Mutating an antibody Fv against MgsR

The target is the transcriptional regulator MgsR from Gammaproteobacteria. The site spans a helix and the loop after it, a nearby strand with its leading turn, and parts of neighbouring helices.

Target sequence: MTAILYGIKNCDTVKKARRFLENNNINYQFHDFRQEGISTQLITGWCQLTSWENLLNKRSRTYRELADSIKNNINETSIIQLVCEQPTLIKRPVLSYQGQLYIGYSDKEYQEIFSHA

Starting Fv: VH: EVQLLESGGGLVQPGGSLRLSCAASGFTFSKYQMSWVRQAPGKGLEWVSSISASGSRTYYADSVKGRFTISRDNSKNTLYLQMNSLRAEDTAVYYCARDEVNDIPGAYYMGVWGQGTTVTVSS VL: QAVLTQPASLSASPGASASLTCTLRSGYNVGLFIMYWYQQKPGSPPQYLLRYNLDGSKQQGSGVPSRFSGSKDASANAGILLISGLQSEDEADYYCMILKNQVFVFGGGTKLTVL

Computed backbone of the complex, before any changes:
């Protein structure tokens, strides 16, 4: 299974994750949210593996600028449309590898993920 | 030929323990998530537990959390289920299953099943 | 309250069609889930049949005849397994399944009798 790393090219944590993968010779594809967007199928599929609450980046400017009526009524249905329109609502990076999703970056977690690769 | 073979079932008293094993052959075991699914006599299927390909993530049904531990040894191509504090309601055929990752991200199904091993919890 | 509800039994004649329903509990939206189906014959482990994907596309398991198909009924909040041209070997137990947050949930199963 080829790893897929999702994020925004210039984000510091995404750069750290890419550097780790490259330094460890891990074959991966990079999916840039801003250039390629996020499909409804991708987000709905991710919600099979994790909660939508886990995906949502409440610290982003994009989230903070949402109307309070939208913020207070986010659910499994509305999150899909919101994220497809504004991909920066999603935490980054997201690593898809061997059927698992890993949200965010830490050296320790990536070492554990790829310790048997 | 892809095969999964469960063992370790038997008769045990309530409160007792058993360890189930599932020997895998015919595929690269370390690339696949694995699951245990059980079926009580005359009843339907109940998912019990899953473990990621690396073994770094484990998932449990609420009915078994704290009592059952899933593990794997990728060097031996073997999946395990340690069952502690067994109850009568744990009586079932226990199936080992290989989870298939498909072309849709986040989609899994149990594509390969073993023949099952029977656990009977009775005084 | 069960997450997935299936009728306990269903009978149909050879050559007819059977429509097996799998209803999600209130609070779940069938449109947000891939619906998976499994067949189990007596004395045998379950076998994966097919799934009905989020975009309406379908995927048959290896060797599963095209007379097995899946759909969703949004108004009933249900997945549906349709078996057309029923044959005696279709007599089996049928289970639906969904995946949420890495938790697999099966329905209670439907026993299909082909008379």

Residues are numbered sequentially along each chain, and those marked VH or VL belong to the binder. In the starting model, VH Gln33, Arg57 and Tyr59 hydrogen-bond to target Gln100 on the strand, while the VL loops gather around target Gln48 on the helix. All structures and effects on binding are computed rather than measured. Each mutant is compared with the baseline, the best design up to that point.

1. VH A53N replaces a CDR-H2 alanine that rests against target Gln98. The prediction is that the Fv probably binds about as tightly as before. Asparagine hydrogen-bonds to that glutamine, and VH Tyr108 takes over from VL Gln102 in bonding to target Gln100. The new bond may only repay the cost of displacing water. The baseline is unchanged.

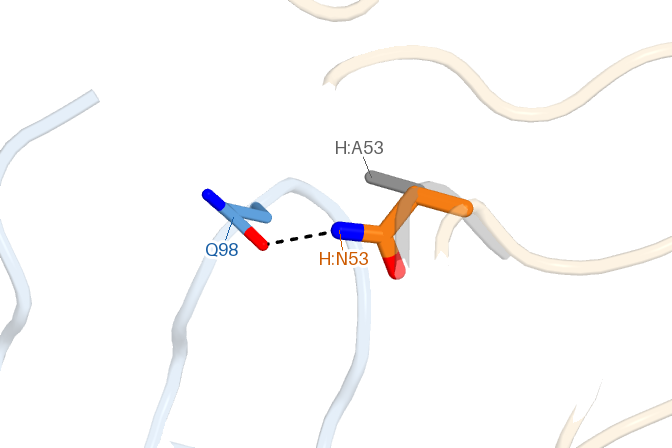
VH A53N beside target Gln98, with the old side chain gray, the new one orange and the target blue. Throughout, dashed lines are the polar contacts of just the one model drawn; the discussion ignores those that don't recur across predictions.

2. VH A53R+S56W+Y59N alters three CDR-H2 residues, which respectively touch target Gln98, graze Tyr102 and hydrogen-bond to Gln100. For this mutant, the model expects binding to fall sharply. No reliable bound arrangement emerges, so contacts cannot explain the loss. Crowding by two bulky side chains and removal of the tyrosine are both plausible causes. The mutant is dropped.

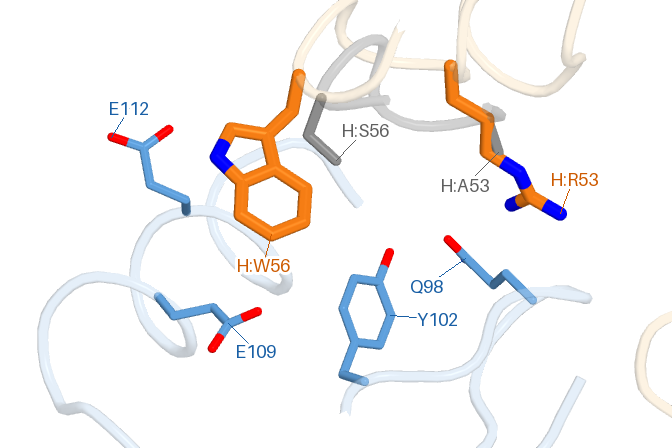
VH A53R+S56W with target Gln98, Tyr102, Glu109 and Glu112.

3. VL N101Q lengthens a CDR-L3 residue that pairs its backbone with that of target Gln48, lies against Thr50 and Ser51, and hydrogen-bonds to the Ser51 backbone. The Fv carrying it is predicted to outperform the baseline. Glutamine keeps all but the Ser51 hydrogen bond, and VH Arg57 settles against target Gln100. The longer side chain may fit the loop more comfortably, though the contacts give no clear reason. This mutant becomes the baseline.

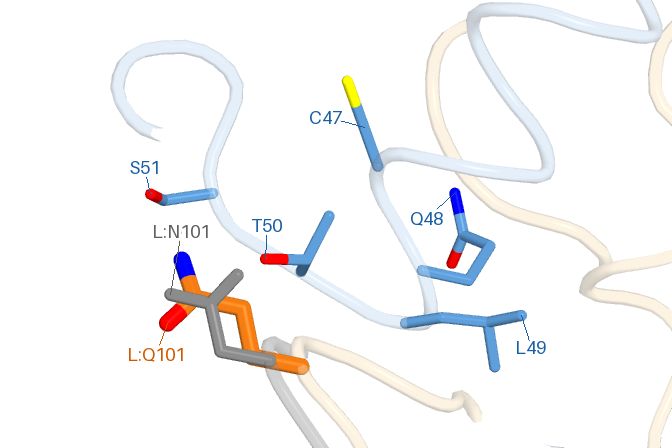
VL N101Q with target Cys47 through Ser51.

4. VH S52T adds a methyl group to a CDR-H2 serine lying against target Gln100. In the model, this probably leaves the Fv binding less tightly. Threonine keeps that contact, but VH Ala53 loses its packing against target Gln98, as does VH Arg57 against target Gln100. Although hydrogen bonds form elsewhere, the branched side chain seems to disturb the loop's fit. Serine stays.

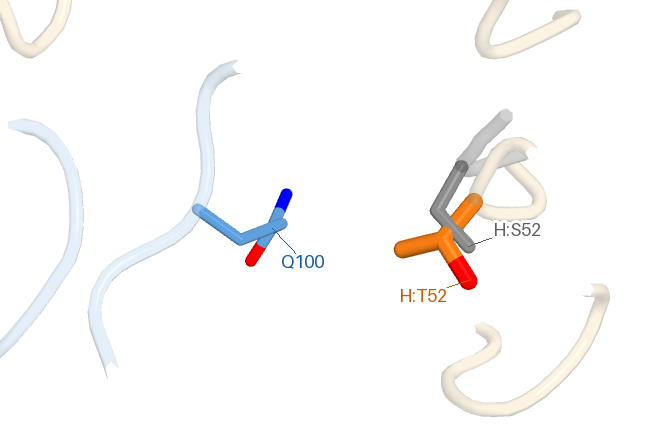
VH S52T beside target Gln100.

5. VH Y108L replaces a CDR-H3 tyrosine that touches target Leu49 and Gly99 and hydrogen-bonds to the glycine's backbone. Here the model expects binding to rise greatly. Leucine retains only the Leu49 contact, so added contacts do not explain the gain. A compact aliphatic group may suit this hydrophobic spot better than a large ring with a polar tip. The mutation joins the baseline.

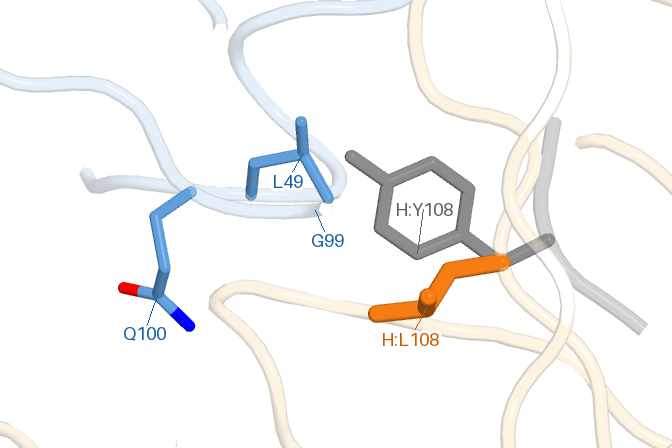
VH Y108L with target Leu49, Gly99 and Gln100.

6. VH S54T enlarges a CDR-H2 serine that only just reaches target Glu112 and Ile113. The resulting Fv roughly matches the baseline in predicted binding. Threonine now rests against the isoleucine, but this small peripheral contact apparently adds little. It is not carried forward.

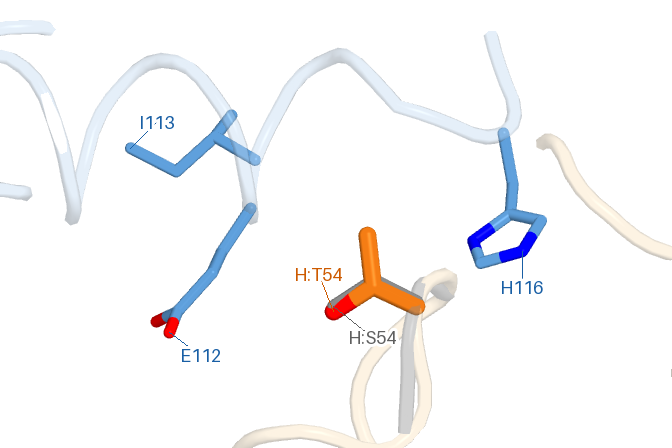
VH S54T with target Glu112, Ile113 and His116.

7. VH V101I extends a CDR-H3 valine that contacts target Met1 and Gly99. The computed result is that the Fv probably binds just as tightly. Isoleucine keeps the methionine contact and loses the glycine, suggesting that the extra carbon finds no useful space to fill. Valine stays.

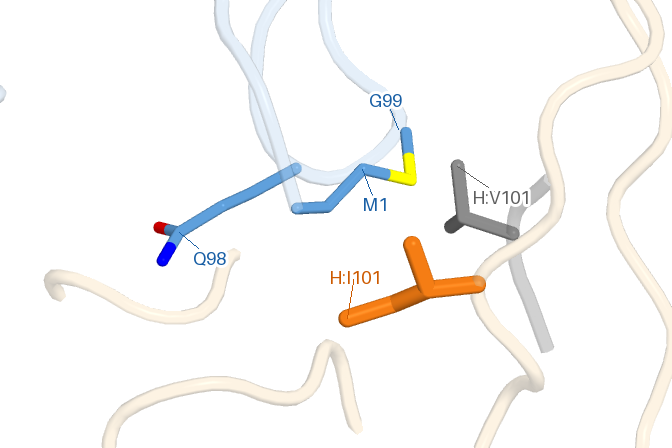
VH V101I with target Met1, Gln98 and Gly99.

8. VL Q102G removes a CDR-L3 side chain that lies on target Leu49 and hydrogen-bonds to the Gly99 backbone; the residue's own backbone pairs with that of target Gln48. For this mutation, the model expects binding to hold. Only the backbone pairing survives, which suggests that the glutamine side chain brings little net benefit. The baseline is unchanged.

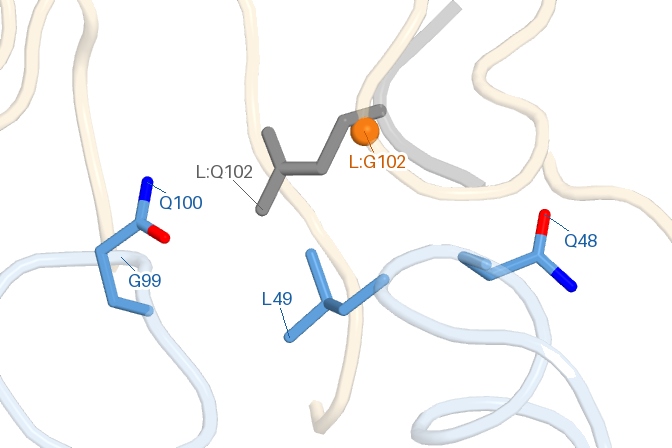
VL Q102G with target Gln48, Leu49, Gly99 and Gln100.

9. VL L99S puts a small polar residue in place of a CDR-L3 leucine packed against target Gln48. This Fv is predicted to underperform the baseline. Serine hardly reaches the glutamine, and a new hydrogen bond from VL Gln102 to target Gln100 does not compensate. Leucine likely helps by covering the glutamine, since even a polar side chain offers surface for packing. It is retained.

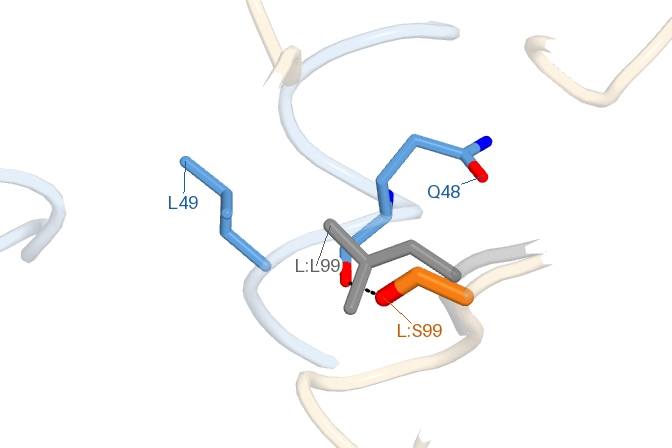
VL L99S with target Gln48 and Leu49.

10. VH G106T gives a side chain to a CDR-H3 glycine that skims target Gly45, Gln48 and Leu49. Modelled binding probably stays about as tight. Threonine meets target Gly45 and Leu49, and VH Asp103 reaches target Ile4, but VH Val101 and Pro105 lose target Met1 and Leu42, respectively. The loop appears to trade one set of contacts for another. Glycine stays.

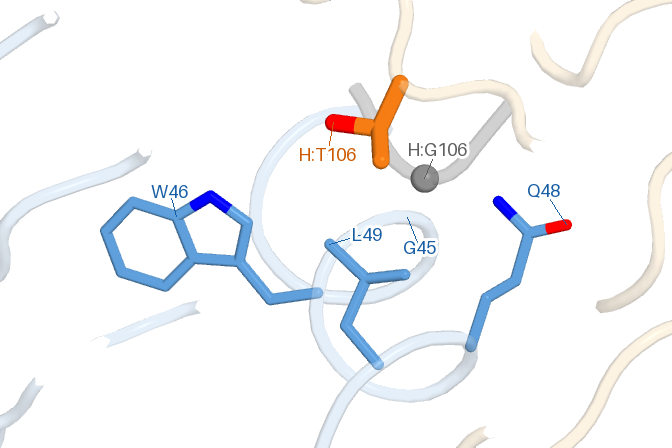
VH G106T with target Gly45, Trp46, Gln48 and Leu49.

11. VH Y59F + VL L99V+Q101L changes the tyrosine bonded to target Gln100, the leucine covering target Gln48 and the glutamine lying along target Thr50 and Ser51. For this combination, the model expects binding to fall. Phenylalanine still packs but lacks the hydrogen-bonding hydroxyl, valine scarcely reaches its partner, and VL Leu101 preserves the contacts at its position. Either of the first two changes could explain the loss, but neither is isolated. The baseline stands.

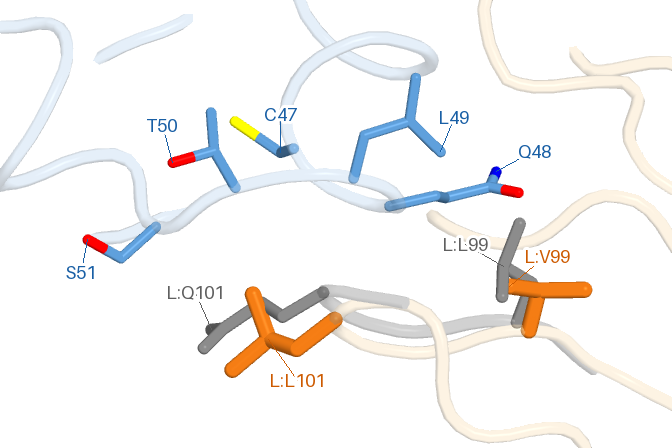
VL L99V+Q101L with target Cys47 through Ser51.

12. VH Y32F+S52R+Y59W alters a CDR-H1 tyrosine touching target Met1, along with the serine and tyrosine that contact target Gln100. The mutant falls far below the baseline in predicted binding. VH Phe32 has no lasting contact, and VH Trp59 only brushes target Gln100. VH Arg52 hydrogen-bonds to target Gln100 and the Leu101 backbone, while VH Arg57 loses those same bonds. The new arginine may displace the existing one, though the blame cannot be apportioned. None of the mutations is kept.

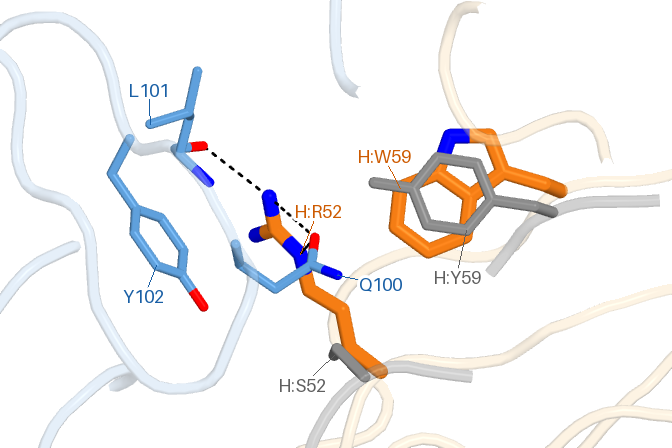
VH S52R+Y59W with target Gln100, Leu101 and Tyr102.

13. VH E100D+A107V + VL Q102M changes two CDR-H3 residues without stable target contacts, plus the glutamine that meets target Gln48, Leu49 and Gly99. By prediction, these probably leave the Fv binding more tightly. Methionine keeps the Gln48 backbone pairing and Leu49 packing, while both it and VH Val101 lack the former Gly99 contacts. VL Gln101 gains a backbone hydrogen bond to target Cys47. A nonpolar neighbour may suit target Leu49, or the VH mutations may shape their loop favourably. All three enter the baseline together.

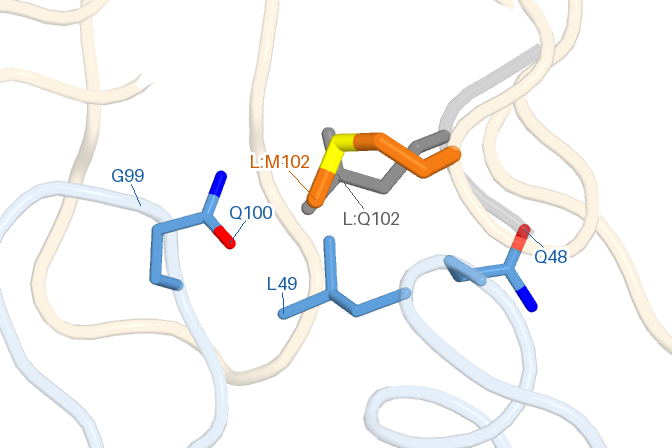
VL Q102M with target Gln48, Leu49, Gly99 and Gln100.

14. VL F33S removes a CDR-L1 ring that makes only glancing contact with target Gln48. The model expects binding to hold. Serine touches the glutamine just as lightly, and VL Asp55 loses its contact with target Gln41. Neither that contact nor the ring seems to contribute much. The baseline keeps phenylalanine.

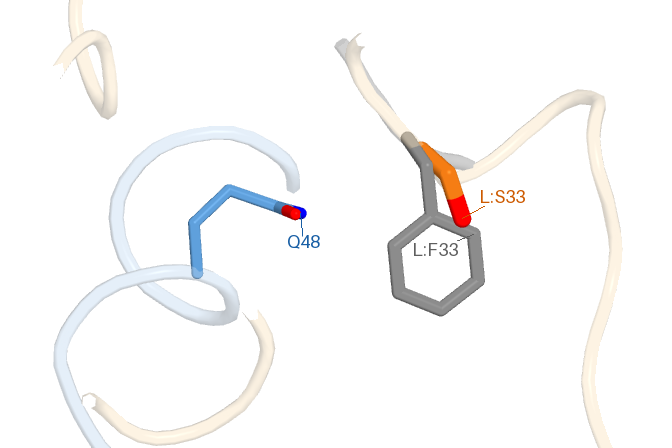
VL F33S beside target Gln48.

15. VH Y59A+G106A+L108Y changes the tyrosine bonded to target Gln100, the glycine skimming the target helix and the leucine resting on target Leu49. This Fv is predicted to underperform the baseline by a wide margin. The model cannot place it reliably, so its contacts are unknown. Restoring VH Tyr108 likely surrenders the earlier gain, and truncating VH Tyr59 may compound the loss, but the effects are not separated. The mutant is dropped.

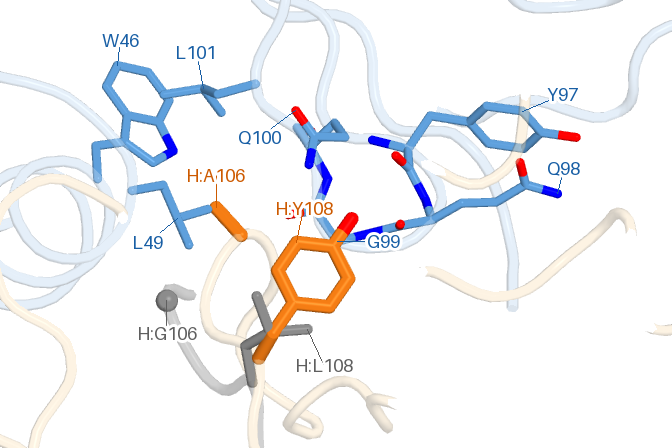
VH G106A+L108Y, laid onto the baseline's pose, with target Trp46, Leu49 and Tyr97 through Leu101.

The best design is mutant 13, which carries VH E100D+A107V+Y108L and VL N101Q+Q102M. It is predicted to bind far better than the starting Fv, and its interface is modelled with confidence.

Final Fv: VH: EVQLLESGGGLVQPGGSLRLSCAASGFTFSKYQMSWVRQAPGKGLEWVSSISASGSRTYYADSVKGRFTISRDNSKNTLYLQMNSLRAEDTAVYYCARDDVNDIPGVLYMGVWGQGTTVTVSS VL: QAVLTQPASLSASPGASASLTCTLRSGYNVGLFIMYWYQQKPGSPPQYLLRYNLDGSKQQGSGVPSRFSGSKDASANAGILLISGLQSEDEADYYCMILKQMVFVFGGGTKLTVL

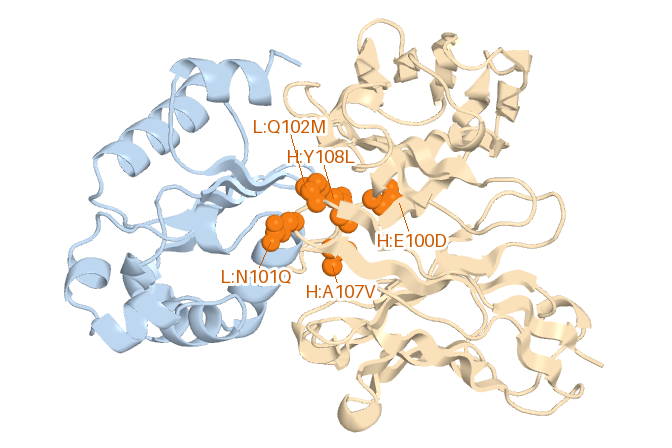
The final complex, with the target pale blue, the Fv pale orange and side chains that differ from the start as orange spheres.

The predictions favour a binder that meets the target strand with polar groups and the helix with nonpolar ones. On the strand, target Gln100 takes hydrogen bonds from VH Gln33, Arg57 and Tyr59, with a small serine preferred at VH position 52. Every mutant replacing VH Tyr59 fares worse, although each carries other mutations too. Salt bridges from VH Arg57 to target Glu109 and from VL Lys100 to target Glu76 flank the site, but their value is untested.

At the helix, the predictions favour VH Leu108 against target Leu49 and VL Leu99 against target Gln48. VL Gln101 and Met102 hold the helix end through backbone hydrogen bonds; glutamine is preferred to asparagine at the first, while methionine is supported only alongside VH Asp100 and Val107. The changes to avoid are tyrosine at VH position 108, a shorter side chain at VL position 99 and added bulk in CDR-H2 around target Gln100. An extra contact at the rim does not by itself improve predicted binding.